Researcher: The target is a ferredoxin sequence from Sporocytophaga: MVNQDELIEILSACSVVCKKCAAACLMENNFEKYSICARLNLDCAGITNITGELSVRGSAVLYKQLEVCIEICRLCAEECENHPEIPLCKSCAEICYRCQRDCESYNHQHSI
The starting binder is an antibody Fv: VH: QVQLVQSGAEVKKPGASVKVSCKASGYIFRLASLHWVRQAPGQGLEWIGKIQNLDGNTHFNQKFEDRATLTVDRSTSTVYMELSSLRSEDTAVYYCAKQGSLYFDYWGQGTTVTVSS VL: DIQMTQSPSSLSASVGDRVTITCRTSGNTDGFLAWYQQKPGKAPKLLIYNAYLLKDAVPSRFSGSGSGTDYTLTISSLQPEDFATYYCQHYFGAPKTFGGGTKVEIK

Here is the predicted structure of the unmutated complex.
């Protein structure tokens, strides 16, 4: 089970790691290889951040936003798996998968 | 409605290759990964690998890395699994499975591959 | 890699019985665990994801529980359509690993 505080914590942690991973991808000299990873990490960082804010406020649109959050976390994590040569991408994939699971669990608990 | 439709049964000799197709419908194909899992007669389930349909990147169980190839045709929403250098122990039912979140929410009907002399 | 040990490997039960199947993992799976049902000649069907969440349309007599390394699938009142083989699956990282299965047979 995932309570509100646990959800907010994982969303915040995921947002920070995604920002760091995006920066790592952007510092690479091979833009063609890392551009998708950078973009997905920036999307994930922004979406997880706003989802956390909506959770704190008890927003009426939180549960629709959680669906978006679940999707972007999965896409970001899968893209990070393609770049094992960047150590931060491994950490990012892991946190994004955990964030995805917790968003899923929270959303399911409250749809009933 | 999500559907995964696989190609028909195959009978192969040792040393040959087999290519199994999985045609997907009912969801946004590019945004999901497809996995391959096999089940030998009377045995459990064994994960072979996955293909990320967005860009075609693949990840394999180390056991199959040297013999398995996964490809995607986005225009037909179809994934192909090719297993080369077949042995009798490769006799199994081969399933494609759609990744939902991280688990497999929908499965194809299975393709029986028989490897015998 | 995380190894998955299911127990029992088989069991016999009657309609109406409470059935409990366990999945023990070699390391902490952090709730990244699913349960599948497979009937003879059919593909596996997802029952439970994230250790305890029911997939849509799965009857409420199915439940999942557990954490860390010990997970349980429970059927509260066994029905005729529940005679099948059940698999647990860990799905964080690679390779994906399945338990050896538990065959539930009519007594």
């Amino acid at each position: 089970m995932v309570n509100q505080d646990e959800l907010i914590e994982i969303l915040s942690a995921c947002s920070v790691v995604c920002k760091k991973c995006a920066a790592a991808c952007l510092m690479e000299n091979n833009f063609e290889k890392y551009s998708i990873c950078a973009r997905l990490n920036l999307d994930c960082a922004g979406i997880t951040n706003i989802t956390g804010e909506l959770s704190v406020r008890g927003s009426a649109v939180l549960y629709k936003q959680l669906e978006v959050c679940i999707e972007i976390c999965r896409l970001c994590a899968e893209e990070c798996e393609n770049h094992p040569e960047i150590p931060l991408c491994k950490s990012c994939a892991e946190i994004c998968y955990r964030c995805q699971r917790d968003c899923e669990s929270y959303n399911h608990q409250h749809s009933i | 409605q999500v559907q995964l439709v696989q190609s028909g049964a195959e009978v192969k000799k040792p040393g040959a290759s087999v290519k199994v197709s999985c045609k997907a419908s009912g969801y946004i194909f590019r945004l999901a990964s497809l996995h391959w899992v096999r089940q030998a007669p009377g045995q459990g389930l064994e994960w072979i690998g996955k293909i990320q349909n967005l860009d075609g990147n693949t990840h394999f169980n180390q056991k199959f890395e040297d013999r398995a190839t996964l490809t995607v045709d986005r225009s037909t929403s179809t994934v192909y699994m090719e297993l080369s250098s077949l042995r009798s122990e490769d006799t199994a039912v081969y399933y494609c499975a759609k990744q939902g979140s991280l688990y497999f929410d929908y499965w194809g009907q299975g393709t029986t591959v028989t490897v015998s002399s | 890699d995380i190894q998955m040990t299911q127990s029992p490997s088989s069991l016999s039960a009657s309609v109406g019985d409470r059935v409990t199947i366990t999945c023990r993992t070699s390391g902490n799976t952090d709730g990244f665990l699913a349960w599948y049902q497979q009937k003879p000649g059919k593909a596996p069907k997802l029952l439970i994801y994230n250790a305890y969440l029911l997939k849509d349309a799965v009857p409420s007599r199915f439940s999942g529980s557990g954490s860390g390394t010990d997970y349980t699938l429970t059927i509260s009142s066994l029905q005729p359509e529940d005679f099948a083989t059940y698999y647990c699956q860990h799905y964080f990282g690679a390779p994906k690993t399945f338990g050896g299965g538990t065959k539930v047979e009519i007594k």
Where do they meet?

Modeller: On a largely helical surface. The heavy chain faces Arg74, Glu78, Glu81 and Asn82, with CDR-H3 reaching Tyr97, Gln100 and Glu104. The light chain mainly covers the stretch from Glu94 to Gln109. Binder residues carry H: or L:, target residues have no prefix, and numbering is sequential along each chain. Every structure and binding effect here comes from computation rather than measurement.

Researcher: Can a variant with L:D30E and L:L53F out-bind the starting design?

Modeller: Yes, it is predicted to, and it becomes the running best. In CDR-L1, L:Glu30 keeps the aspartate's salt bridges with Arg98 and Arg101. In CDR-L2, L:Phe53 rests against Ser105 and His108 as leucine does, and also reaches Gln109. Nearby, L:Tyr49 gains a hydrogen bond to His108, while L:Tyr52 loses one to Met1. The broader ring may help, but neither substitution is tested alone.

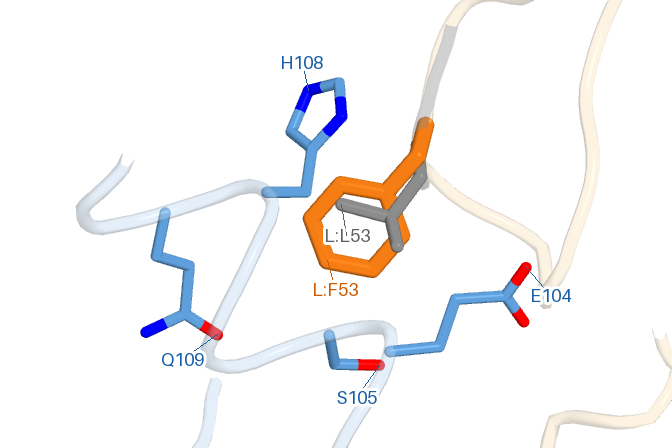
L:L53F, with the old side chain gray, the new one orange, and target residues Glu104, Ser105, His108 and Gln109 blue. In every panel, a dashed line is a polar contact in that particular model; the text follows the consensus of the predictions, so the two can differ.

Researcher: What consequence do H:L31E and L:F53T have for binding?

Modeller: Predicted binding becomes weaker. In CDR-H1, H:Glu31 keeps the backbone hydrogen bond to Arg74 but brings a negative charge near Glu71. The small L:Thr53 loses the ring's packing. Either could hurt, and other contacts shift too.

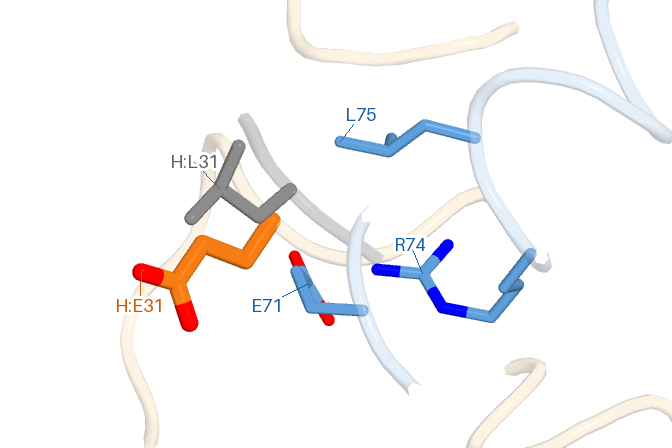
H:L31E beside Glu71, Arg74 and Leu75.

Researcher: Should H:G100A and L:F32T go forward in affinity maturation?

Modeller: No; they seem to undermine modelled binding severely. Alanine, like glycine, only grazes Arg74 from CDR-H3. L:Phe32 lies against Tyr97, Arg98 and Arg101, whereas threonine reaches only Arg101. Lost aromatic packing is a plausible cause, though the alanine may contribute.

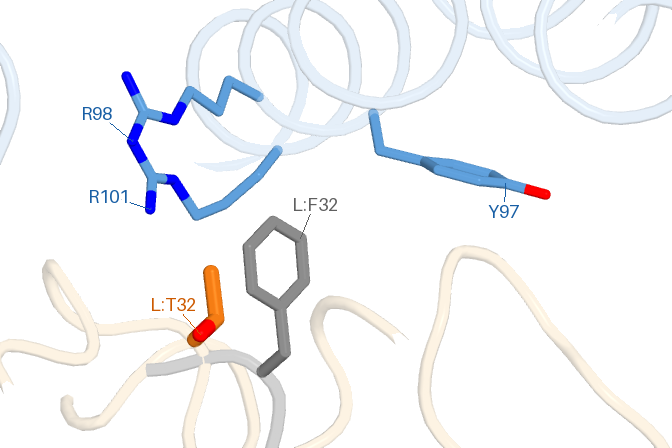
L:F32T beside Tyr97, Arg98 and Arg101.

Researcher: Good or bad for binding: H:S33Y?

Modeller: Very bad, by prediction. H:Ser33 in CDR-H1 donates a hydrogen bond to Glu78. The tyrosine variant cannot be placed reliably, so its contacts are unknown; the ring may be too bulky for this spot.

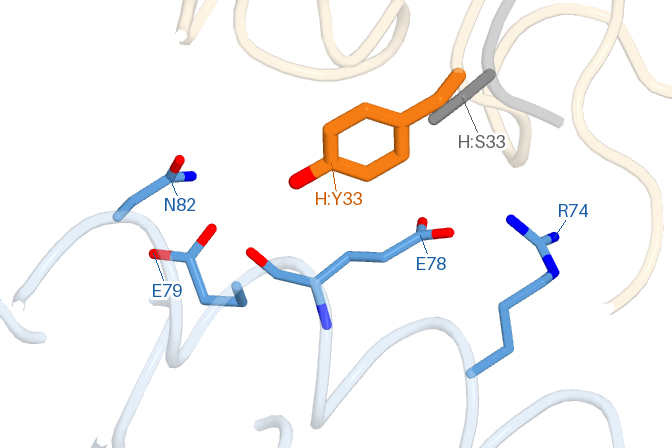
H:S33Y with Arg74, Glu78, Glu79 and Asn82.

Researcher: Does H:G100K favour or disfavour binding?

Modeller: It does neither in the prediction, so glycine stays. Marginal contact with Arg74 gives way to marginal contact with Glu104, without a salt bridge. The backbone hydrogen bond from H:Ser101 to Gln100 disappears, apparently at little cost.

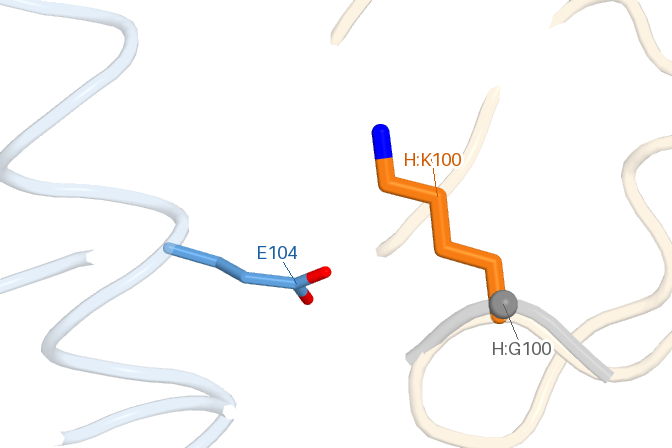
H:G100K beside Glu104.

Researcher: Can the variant with L:F53W and L:L54Y out-bind the running best?

Modeller: No, it is predicted to fall far short. Tryptophan keeps the packing on Ser105, His108 and Gln109 and adds a hydrogen bond to Ser105. L:Tyr54, like leucine, hardly reaches His108. These contacts do not explain the drop.

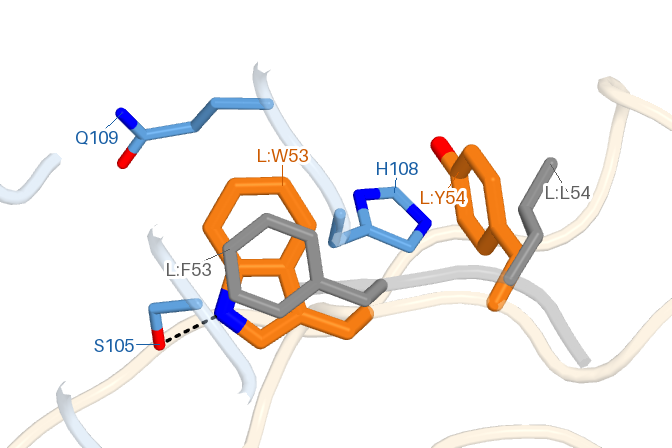
L:F53W and L:L54Y beside Ser105, His108 and Gln109.

Researcher: What does H:S33D do to binding?

Modeller: Computed binding becomes much weaker. The serine's hydrogen bond to Glu78 is replaced by two carboxylates close together, which probably repel, and H:Gln52 stops packing against Glu78. Together with the tyrosine result, this suggests a need for a small, neutral hydrogen-bond donor.

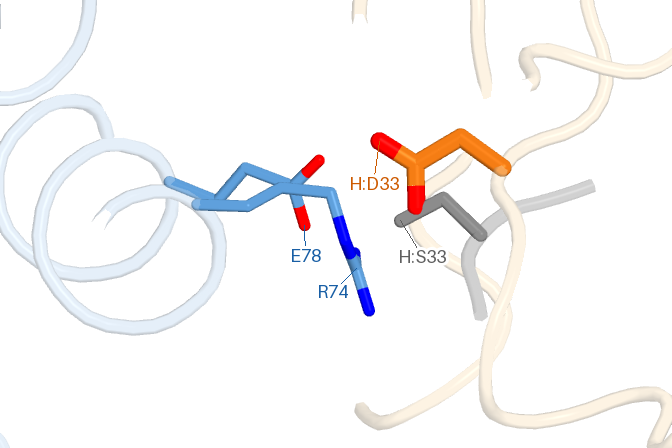
H:S33D beside Arg74 and Glu78.

Researcher: Should H:A32D and L:L54Y be carried forward?

Modeller: No; they seem to weaken predicted binding greatly. H:Asp32 forms a salt bridge with Arg74, which alanine only brushes, while L:Tyr54 stays at the fringe of His108. H:Ser101 loses its backbone bond to Gln100, but H:G100K tolerates that loss, so the contacts offer no clear cause. L:L54Y now features in two large drops, which casts suspicion on it without isolating it.

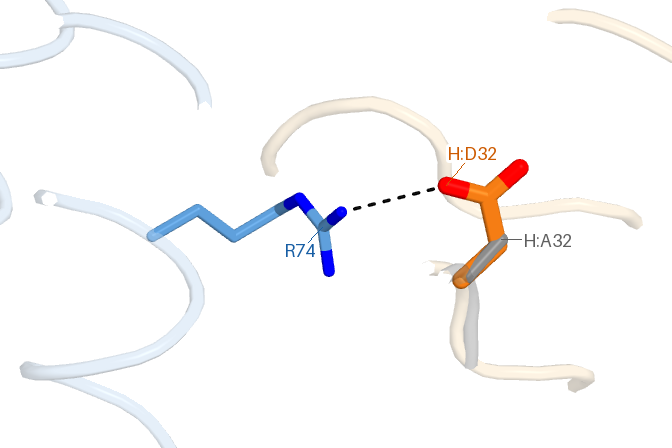
H:A32D beside Arg74.

Researcher: Is H:L31Q good or bad for binding?

Modeller: Neither, as modelled, and leucine stays. Both residues hydrogen-bond to Arg74 through the backbone, which may be why the side chain can change from hydrophobic to neutral polar with little effect.

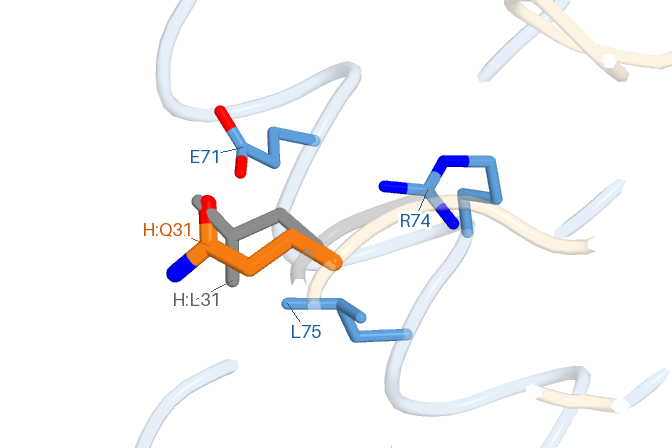
H:L31Q beside Glu71, Arg74 and Leu75.

Researcher: Comment on whether L:F32Y with L:F53W favours binding.

Modeller: The pair is predicted to disfavour it. L:Tyr32 keeps Arg98 and Arg101 but loses the phenylalanine's contact with Tyr97. L:Trp53 adds packing on Met1 and a hydrogen bond to Ser105, and H:Ser101 again loses its backbone bond. Losing Tyr97 may matter, but the tryptophan could share the blame.

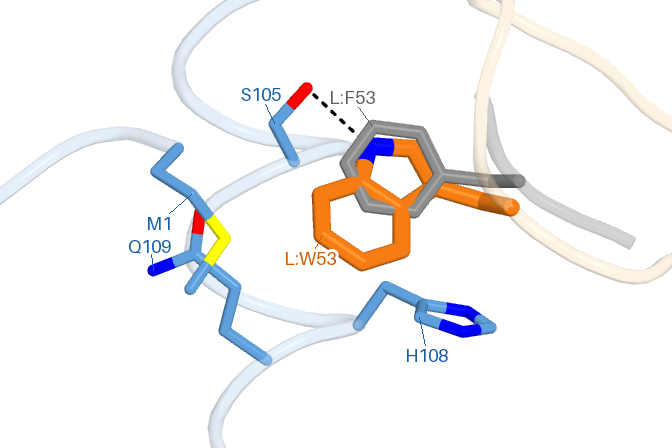
L:F53W beside Met1, Ser105, His108 and Gln109.

Researcher: Can L:E30Q with L:F92Y beat the running best?

Modeller: No, computed binding falls far short. Neutral L:Gln30 keeps the backbone hydrogen bond to Arg101 but gives up both salt bridges. In CDR-L3, L:Phe92 sits against Glu94, Tyr97 and Arg98, whereas tyrosine makes no lasting contact. Charge pairing and packing vanish together, so their costs cannot be separated.

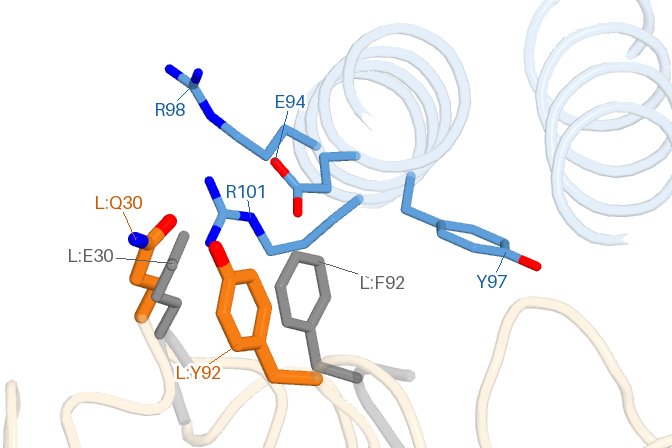
L:E30Q and L:F92Y beside Glu94, Tyr97, Arg98 and Arg101.

Researcher: What consequence does L:P95T have?

Modeller: Predicted binding becomes stronger, and the substitution joins the running best. Neither proline nor threonine holds a contact with the target, but neighbouring L:Ala94 now packs against Glu81. Replacing the rigid proline may let CDR-L3 settle differently. The gain comes despite H:Ser101 losing its hydrogen bond to Glu104 and its backbone bond to Gln100.

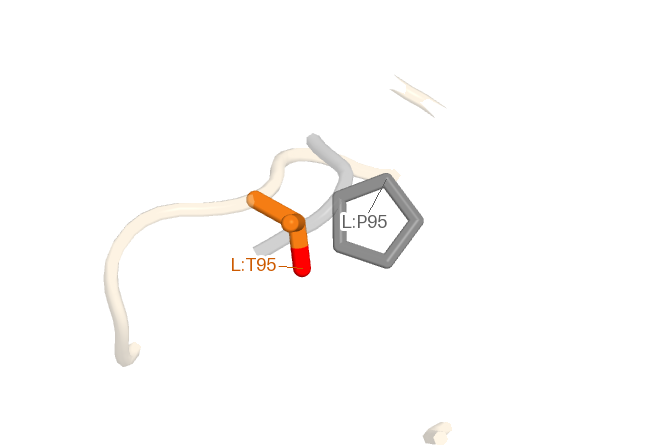
L:P95T, with no target residue near enough to draw.

Researcher: Should H:I28T and H:D55S be adopted?

Modeller: Yes; they seem to boost modelled binding, and both enter the running best. Neither isoleucine nor threonine at H:28 engages the target steadily. In CDR-H2, H:Asp55 sits near the like-charged Glu79, while serine is neutral and just brushes Asn82. Relief of repulsion is a reasonable inference, though this round does not isolate it.

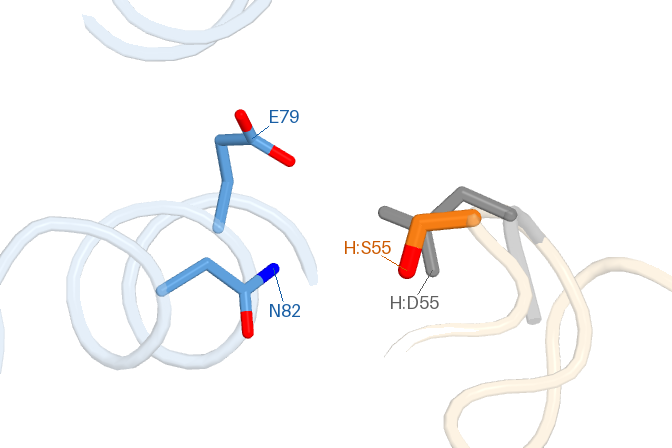
H:D55S beside Glu79 and Asn82.

Researcher: Good or bad for binding: H:S101R?

Modeller: Bad, in the prediction. Arginine trades the serine's hydrogen bond to Gln100 for salt bridges with Glu67 and Glu104 and packing on Ile70 and Glu104. New backbone bonds appear elsewhere, but H:Gln52 loses its bond to Glu81 and L:Phe92 its packing on Arg98. Accommodating the long side chain may cost more than the new contacts return.

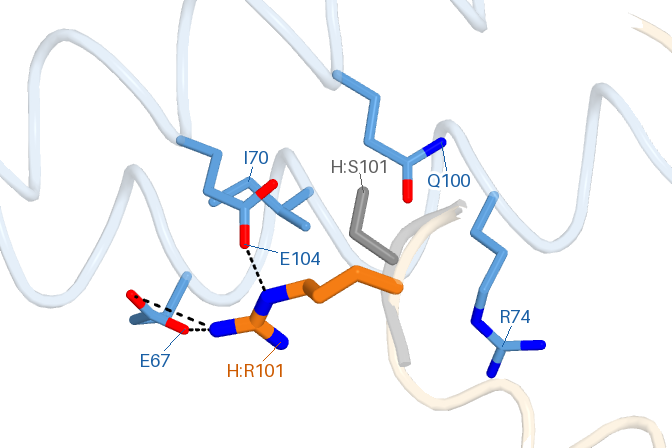
H:S101R among Glu67, Ile70, Arg74, Gln100 and Glu104.

Researcher: Do H:Q52L and L:Y49R favour or disfavour binding?

Modeller: They strongly disfavour predicted binding. Leucine still leans on Glu78 but cannot make the glutamine's hydrogen bonds to Glu81, Asn82 and the Glu78 backbone. In the framework, L:Arg49 keeps the bond to His108 and replaces the tyrosine's packing on Glu104 with a salt bridge. The lost polar network is a likely cost, though the arginine may add to it.

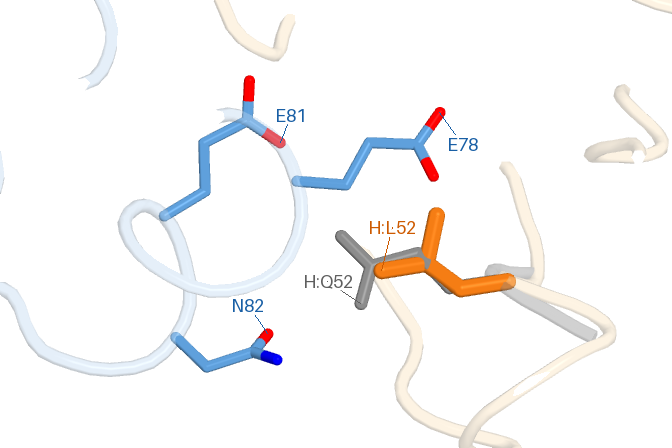
H:Q52L beside Glu78, Glu81 and Asn82.

Researcher: Which design is best overall?

Modeller: The one carrying H:I28T, H:D55S, L:D30E, L:L53F and L:P95T. It is predicted to bind far better than the start, with a confidently modelled interface.
Its sequence is: VH: QVQLVQSGAEVKKPGASVKVSCKASGYTFRLASLHWVRQAPGQGLEWIGKIQNLSGNTHFNQKFEDRATLTVDRSTSTVYMELSSLRSEDTAVYYCAKQGSLYFDYWGQGTTVTVSS VL: DIQMTQSPSSLSASVGDRVTITCRTSGNTEGFLAWYQQKPGKAPKLLIYNAYFLKDAVPSRFSGSGSGTDYTLTISSLQPEDFATYYCQHYFGATKTFGGGTKVEIK

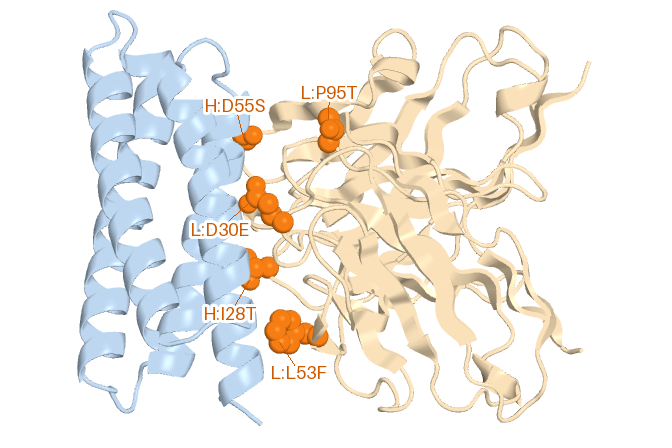
The final complex, with the target pale blue, the binder pale orange and side chains that differ from the start as orange spheres.

Researcher: What does this target want from a binder?

Modeller: Around Glu78, Glu81 and Asn82, the predictions favour hydrogen-bond donors and complementary charge: a small serine at H:33 and glutamine at H:52, supported by H:Lys50, H:His59 and H:Gln99, which are never varied. Acidic side chains at H:33, and probably H:31 and H:55, are best avoided because they approach target glutamates.

Around Tyr97, Arg98 and Arg101, they favour an acid at L:30 with phenylalanines at L:32 and L:92, and another phenylalanine at L:53 against Ser105, His108 and Gln109. These preferences rest on paired substitutions, as does the caution against tyrosine at L:54.

Single substitutions favour serine over arginine at H:101 and threonine over proline at L:95, where loop shape may matter. Avoid adding bulk or charge just to collect contacts, since extra salt bridges and hydrogen bonds here often accompany weaker predicted binding.